Sequence changes in a nanobody against a Lactobacillales ribonuclease HI family protein

The target is a ribonuclease HI family protein from Lactobacillales: MLNVNTDAAVKGNPGPAGIGILISGQTIHEQIARPLEGLWDNHQAEFEAILQAMQWLIDHNLTDQMVFLHSDSKTAVDLLHQGTTKNKDFQPYLQAIYELEEYFSYITIDWRSQRHNKGADHLARQALQRARKNK

The starting nanobody, numbered sequentially along its chain: DVQLVESGGGLVQAGGSLGLSCAASGTISLIGAVGWYRQAPGKQREMVATSVLKSITNYADSAKGRFTISRDNAKNTVYLQMNSLKPEDTAVYYCNYEPSPFSRGGDSYWGQGTQVTVSS

Predicted starting complex, target first:
């Protein structure tokens, strides 16, 4: 069983961005602060954080177990639960995340308040600072 | 730093088929975009096919129904199957990789190209 928390931090909209990913299990504890290339919309960066967390788990062969992913982006979680969006900027993310779910034996993506997501938020802000300095 | 090397180009008669391959020197991210572009002499480089995962694909109108992009993540290789080739498909074909396809101004990597020539 893995608990995964994701968050994104963006300066401006669009602007430089960083993502934070926190992965916790019985034998694993990973903290990822990753600056993003290019400029990002706030909501797209939150989707990107979810997508990159799923990619990381696939790359590390951590998909044959129960995975509980939490985001503090209610917009992203609500759209993923609905399965559709009229926003053309978000449609490709929904499609990509749904295809990545096929790699997992069991995964959920649910909302968690900012108050309970501070670890991922800290990592995202740390990554944002690196993205701005590396420009 | 990712290096891309195309192969599989050559001379083929109209109506024939050809398979292109693109080998990457490093890991191609599943969520990265891969693509095939082509450039005929004196023309601008144009998109032929792009893909993010299996479900997000785009084809130029001239390629729809004839060409298929695919990828083998275990081999870090991208493919373009070209069927029903026409003389106007004659061009240098380039492989492309974008690690962050949804950002503005993200990195883009290109191969050196492989020549495809379709005789009438």
């Amino acid at each position: 069983m893995l608990n995964v928390n994701t968050d994104a931090a963006v300066k401006g909209n669009p602007g430089p961005a960083g993502i934070g990913i926190l992965i916790s299990g019985q034998t694993i504890h990973e903290q990822i602060a990753r600056p993003l290339e290019g400029l990002w919309d706030n909501h797209q960066a939150e989707f990107e954080a979810i997508l990159q967390a799923m990619q990381w788990l696939i790359d590390h062969n951590l998909t044959d177990q129960m995975v509980f992913l939490h985001s503090d982006s209610k917009t992203a979680v609500d759209l993923l639960h609905q399965g559709t969006t009229k926003n053309k900027d978000f449609q490709p993310y929904l499609q990509a995340i749904y295809e990545l779910e096929e790699y997992f034996s069991y995964i959920t993506i649910d909302w968690r308040s900012q108050r309970h997501n501070k670890g991922a938020d800290h990592l995202a802000r740390q990554a944002l600072q690196r993205a701005r300095k590396n420009k | 730093d990712v290096q891309l090397v195309e192969s599989g180009g050559g001379l083929v008669q109209a109506g024939g088929s050809l398979g292109l391959s693109c080998a990457a020197s490093g890991t191609i991210s599943l969520i990265g975009a891969v693509g095939w572009y082509r450039q005929a002499p004196g023309k601008q480089r144009e998109m032929v096919a792009t893909s993010v995962l299996k479900s997000i694909t785009n084809y130029a109108d001239s390629a729809k129904g004839r060409f298929t992009i695919s990828r083998d993540n275990a081999k870090n290789t991208v493919y373009l199957q070209m069927n029903s080739l026409k003389p106007e498909d004659t061009a240098v074909y380039y492989c492309n990789y974008e690690p962050s396809p949804f950002s503005r101004g993200g990195d883009s990597y290109w191969g050196q190209g492989t020549q495809v020539t379709v005789s009438s």

Every structure and binding effect described here is a computer prediction, not a measurement.

Trial 1. The binder takes L30→D in CDR1 and S103→N in CDR3. L30 rests against target Q55 and I58, while S103 touches target W40 and hydrogen-bonds to the E37 backbone. The modelled interaction gets much weaker, so the starting design remains the incumbent. No reliable pose emerges. A carboxylate beside the nonpolar I58 is a plausible cause, though either change could be responsible.

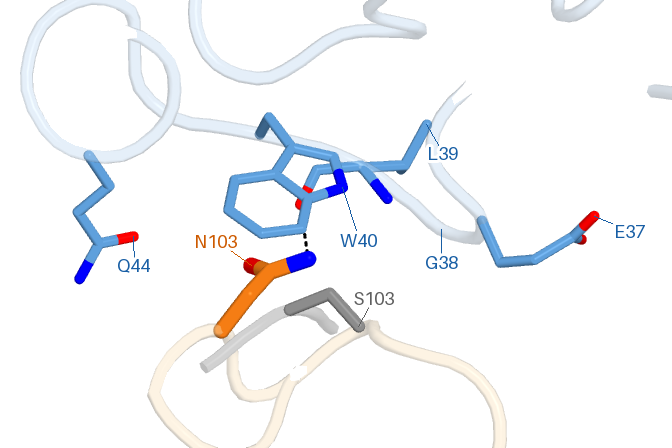
S103→N near target E37 and W40, with the old side chain gray, the new one orange and target residues blue. Each close-up shows one of several predicted models, with close polar atoms joined by dashes; some don't hold up in repeat predictions, and the text doesn't count them.

Trial 2. Next come I31→R and, in CDR2, L53→N. Binder I31 lies against target L51, Q52 and Q55, and binder L53 covers target A96, E99 and L100. The result is a far weaker modelled interaction, with no dependable placement. Both changes put polar groups where aliphatic side chains met the target's helices, probably sacrificing hydrophobic contact.

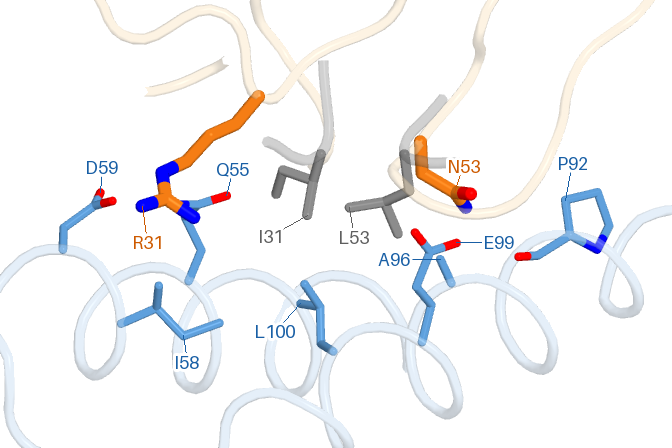
I31→R and L53→N overlaid on the incumbent's pose, near target Q55, A96, E99 and L100.

Trial 3. K54→N is paired with F102→Y. Binder K54 touches target E99 and hydrogen-bonds to it through the backbone, and F102 sits among target W40, P92 and Y93. The modelled interaction weakens sharply, and the pose becomes uncertain. The tyrosine hydroxyl may fit poorly, or asparagine may lose a useful attraction between lysine and E99.

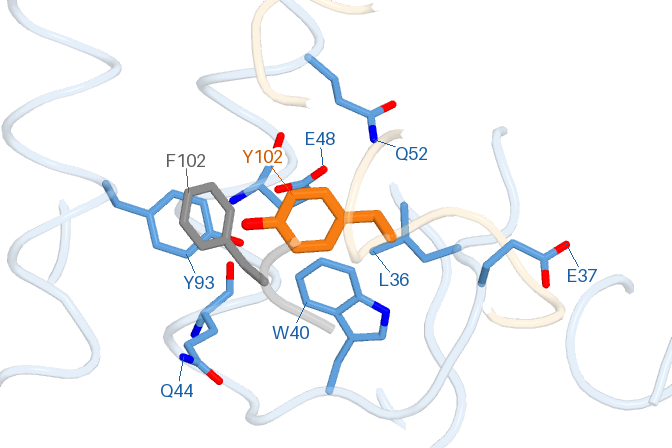
F102→Y overlaid on the incumbent's pose, near target W40, E48 and Y93.

Trial 4. E98→S and S103→G both fall in CDR3. E98 has no lasting target contact, whereas S103 meets target W40 and the E37 backbone. The modelled interaction gets stronger, and this variant becomes the incumbent. Neither new residue holds a steady contact, so the contacts do not explain the gain. Removing a negative charge or freeing the loop might help.

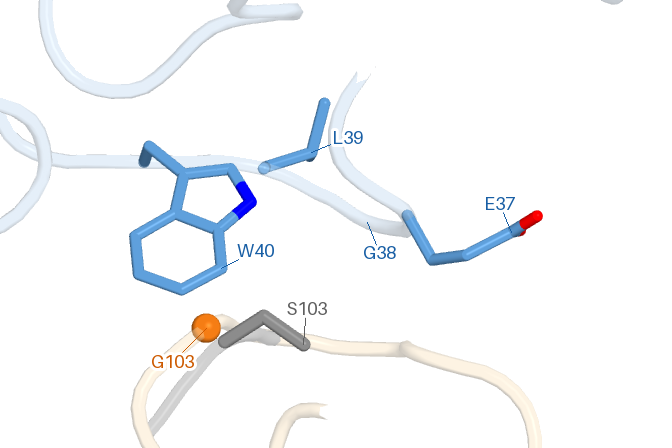
S103→G beside the target stretch from E37 to W40.

Trial 5. The changes are I56→L and S100→R. Binder I56 leans on target Q95 and A96, while S100 has no regular partner. Against the new incumbent, the modelled interaction is much weaker. L56 keeps those contacts and adds target P92, but R100 lands near target R34. Repulsion between the arginines is a likely cost, although the leucine's shape could also matter.

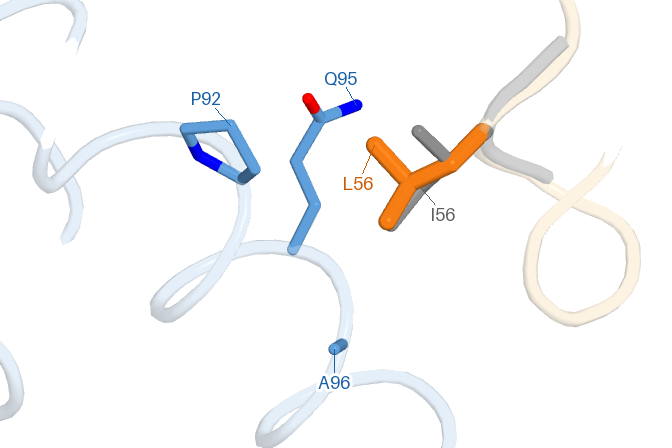
I56→L with target P92, Q95 and A96.

Trial 6. F102→D comes alone, replacing a ring that now contacts target L51, P92 and Y93. This greatly weakens the modelled interaction and leaves no trustworthy pose. The patch appears to need a large nonpolar surface, which aspartate lacks, and nearby target E48 may repel its charge.

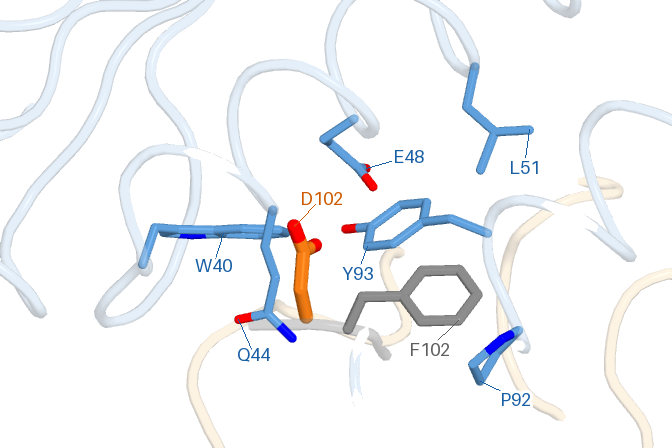
F102→D overlaid on the incumbent's pose, among target E48, L51, P92 and Y93.

Trial 7. P101→S replaces a CDR3 proline that makes no consistent target contact. A stronger modelled interaction follows, and the change joins E98→S and S103→G in the incumbent. S101 hydrogen-bonds to target E48. Binder R104 also gains a hydrogen bond to the target's L39 backbone, and the backbone of binder G106 gains one to target E37. Serine plausibly helps both by supplying a hydroxyl and by letting the loop settle without proline's constraint.

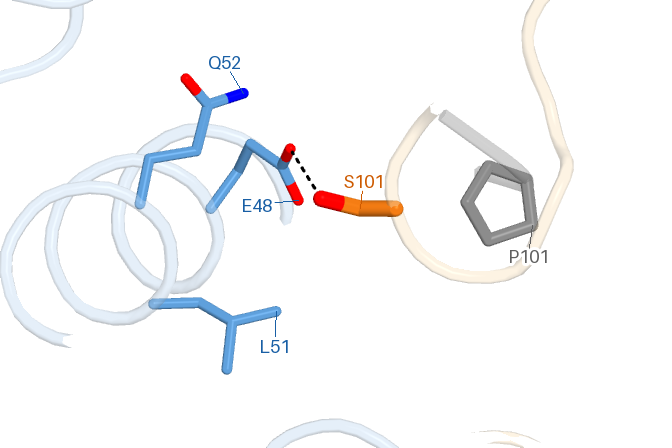
P101→S near target E48, L51 and Q52, with the earlier binder overlaid on the new pose.

Trial 8. L53→S changes the leucine lying across target A96, E99 and L100. The modelled interaction becomes far weaker, and the binder cannot be placed with confidence. Serine is probably too small and polar to cover this helical surface, consistent with the asparagine variant in trial 2.

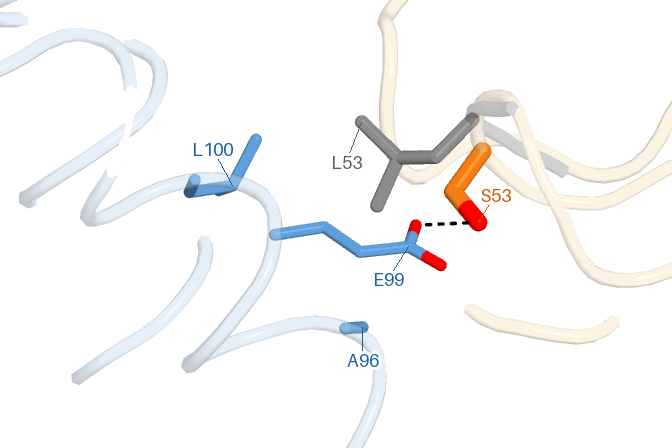
L53→S facing target A96, E99 and L100.

Trial 9. I31→Q comes with R104→F. Binder I31 contacts target L51, Q55 and L100, with a backbone hydrogen bond to Q55. R104 lies against target W40 and bonds to the L39 backbone. Together the changes make the modelled interaction much weaker, with no settled pose. Glutamine may suit the leucine patch poorly, and phenylalanine cannot make arginine's side-chain hydrogen bonds, but the effects are not separated.

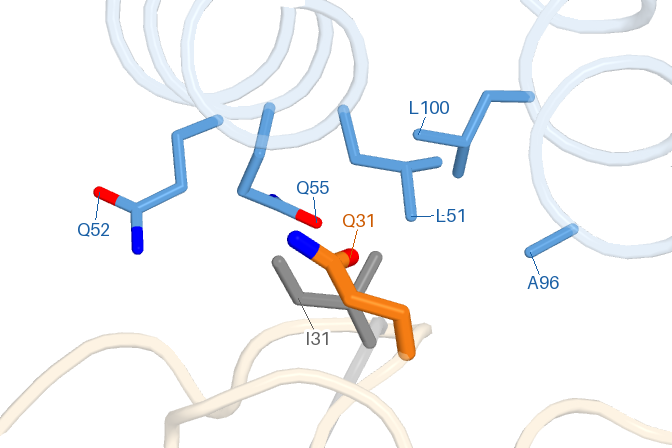
I31→Q among target L51, Q52, Q55 and L100.

Trial 10. This trial combines L53→F and G105→R. Binder L53 covers target A96, E99 and L100, and G105 only grazes target E37. The modelled interaction comes out far weaker, and its geometry is uncertain. A rigid ring may be too bulky for the leucine's site, or the loop may need glycine's flexibility.

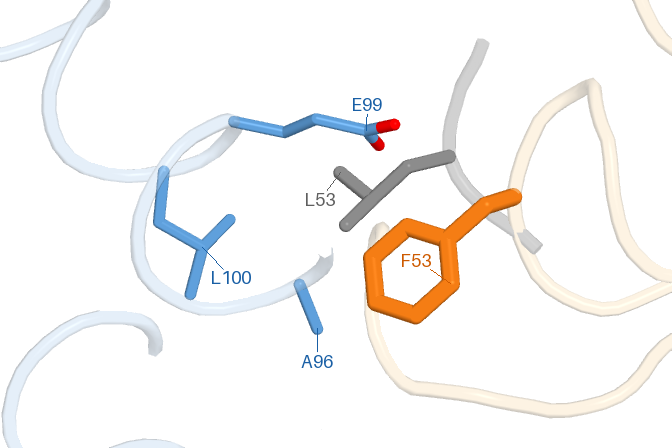
L53→F beside target A96, E99 and L100.

Trial 11. L30→S is tried with G106→N. In the incumbent, L30 nestles against target I58, L100 and Y103 while its backbone bonds to Q55, and the G106 backbone bonds to target E37. A large weakening of the modelled interaction results. S30 hydrogen-bonds to Q55 but gives up the nonpolar contacts, N106 has no steady partner, and binder I31 loses its backbone bond to Q55. The serine's bond apparently cannot repay these losses.

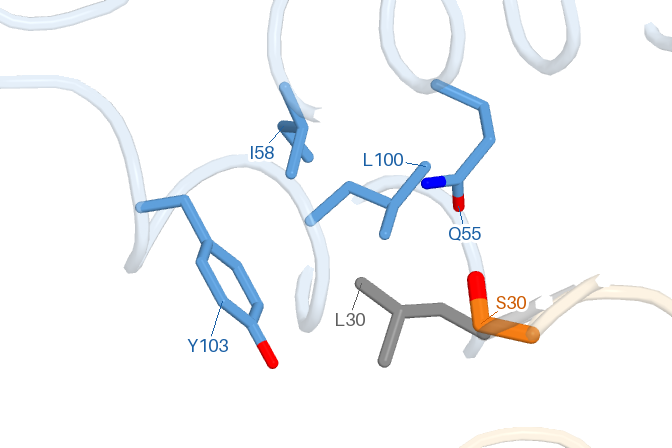
L30→S with target Q55, I58, L100 and Y103.

Trial 12. L30→I and G105→S alter the same leucine, on target I58, L100 and Y103, and the glycine that brushes target E37. The modelled interaction again gets much weaker. I30 keeps the backbone bond to Q55 and touches Q55 and Y103, but loses I58 and L100. S105 merely skims target E37 and G38. Isoleucine's branching may shorten its reach, although losing G105, as in trial 10, could also contribute.

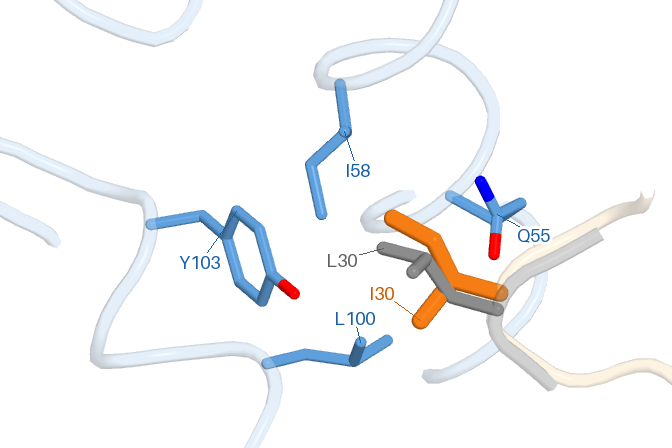
L30→I near target Q55, I58, L100 and Y103.

Trial 13. R104→K keeps the charge of a residue that rests on target W40 and bonds to the L39 backbone. The modelled interaction is far weaker than the incumbent's. K104 still touches W40 but loses the hydrogen bond, while binder S29 gains a bond to target Q55 and binder I31 gains contact with target Q52. Charge alone seems insufficient, and arginine's flat guanidinium group may fit against the tryptophan better than lysine does.

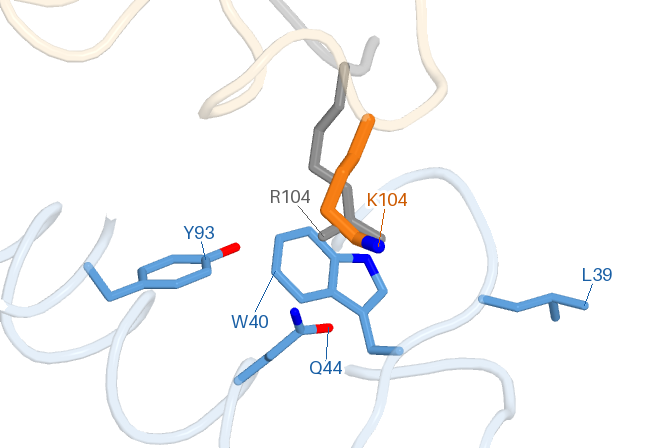
R104→K next to target L39 and W40.

Trial 14. S101→K and R104→V replace the serine bonded to target E48 and the arginine engaging target L39 and W40. With both in place, the modelled interaction weakens greatly. K101 touches W40 instead of pairing with E48, and V104 has no stable contact, though binder I56 picks up target P92. Losing both sets of original contacts probably outweighs these additions.

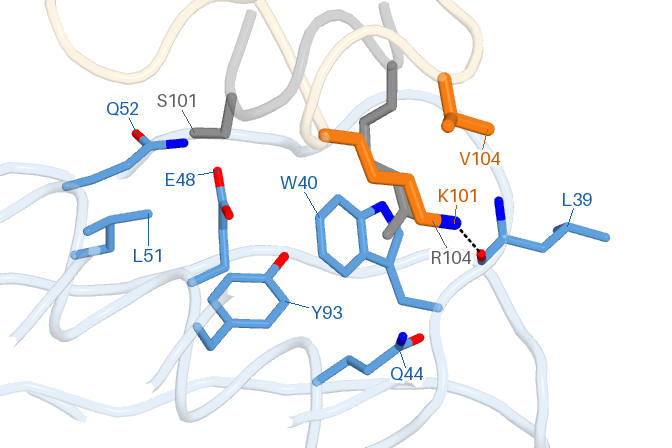
S101→K and R104→V near target L39, W40 and E48.

Trial 15. S100→G accompanies F102→W. Binder S100 has no steady partner, and F102 contacts target L51, P92, Y93 and A96. The modelled interaction strengthens, and both changes are kept. W102 retains those contacts and adds hydrogen bonds to target E48 and Y93, while G100 makes no lasting contact. The bonds from binder R104 to target L39 and from binder G106 to target E37 disappear, so neither seems essential. The indole's larger surface and polar NH plausibly explain the gain, but glycine may also help the loop adjust.

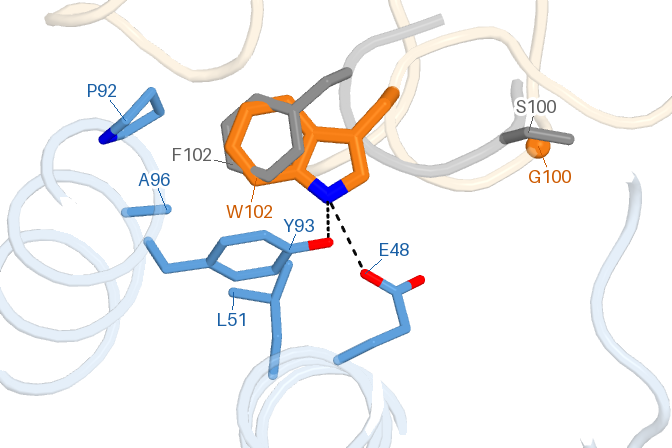
F102→W and S100→G with target E48, L51, P92, Y93 and A96.

The best design carries E98→S, S100→G, P101→S, F102→W and S103→G, all in CDR3. Its interface is confidently predicted, and its modelled interaction is much stronger than the starting design's.

Its sequence: DVQLVESGGGLVQAGGSLGLSCAASGTISLIGAVGWYRQAPGKQREMVATSVLKSITNYADSAKGRFTISRDNAKNTVYLQMNSLKPEDTAVYYCNYSPGSWGRGGDSYWGQGTQVTVSS

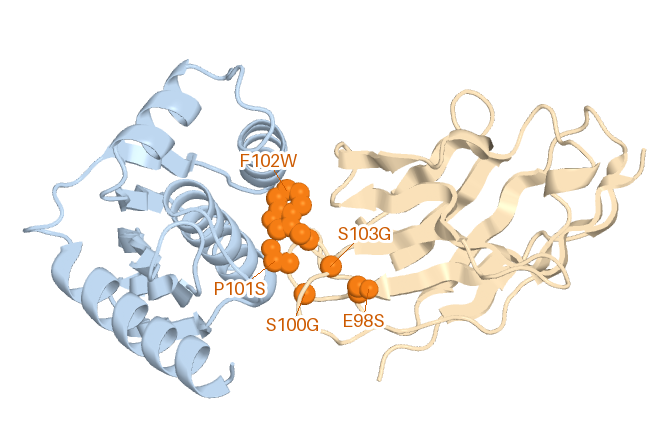
The final complex, with the target pale blue, the binder pale orange and side chains that differ from the start as orange spheres.

Against this target, the predictions favor well-fitted nonpolar side chains on the helices, supported by hydrogen bonds. Binder L30, I31 and L53 cover the surface formed by target L51, I58, A96, L100 and Y103, with binder I56 alongside on Q95 and A96. The backbones of binder L30 and I31 hold target Q55, and binder K54 and S55 hold target E99. In CDR3, the predictions favor serine at 101 for target E48, a large aromatic at 102 for target L51, P92 and Y93, and arginine at 104 against target W40. Small residues are accommodated at 98, 100 and 103. The predictions disfavor small polar or charged replacements for the hydrophobic anchors, most clearly at 53 and 102, and probably a positive charge near target R34. Even a conservative change such as arginine to lysine at 104 can carry a large predicted cost.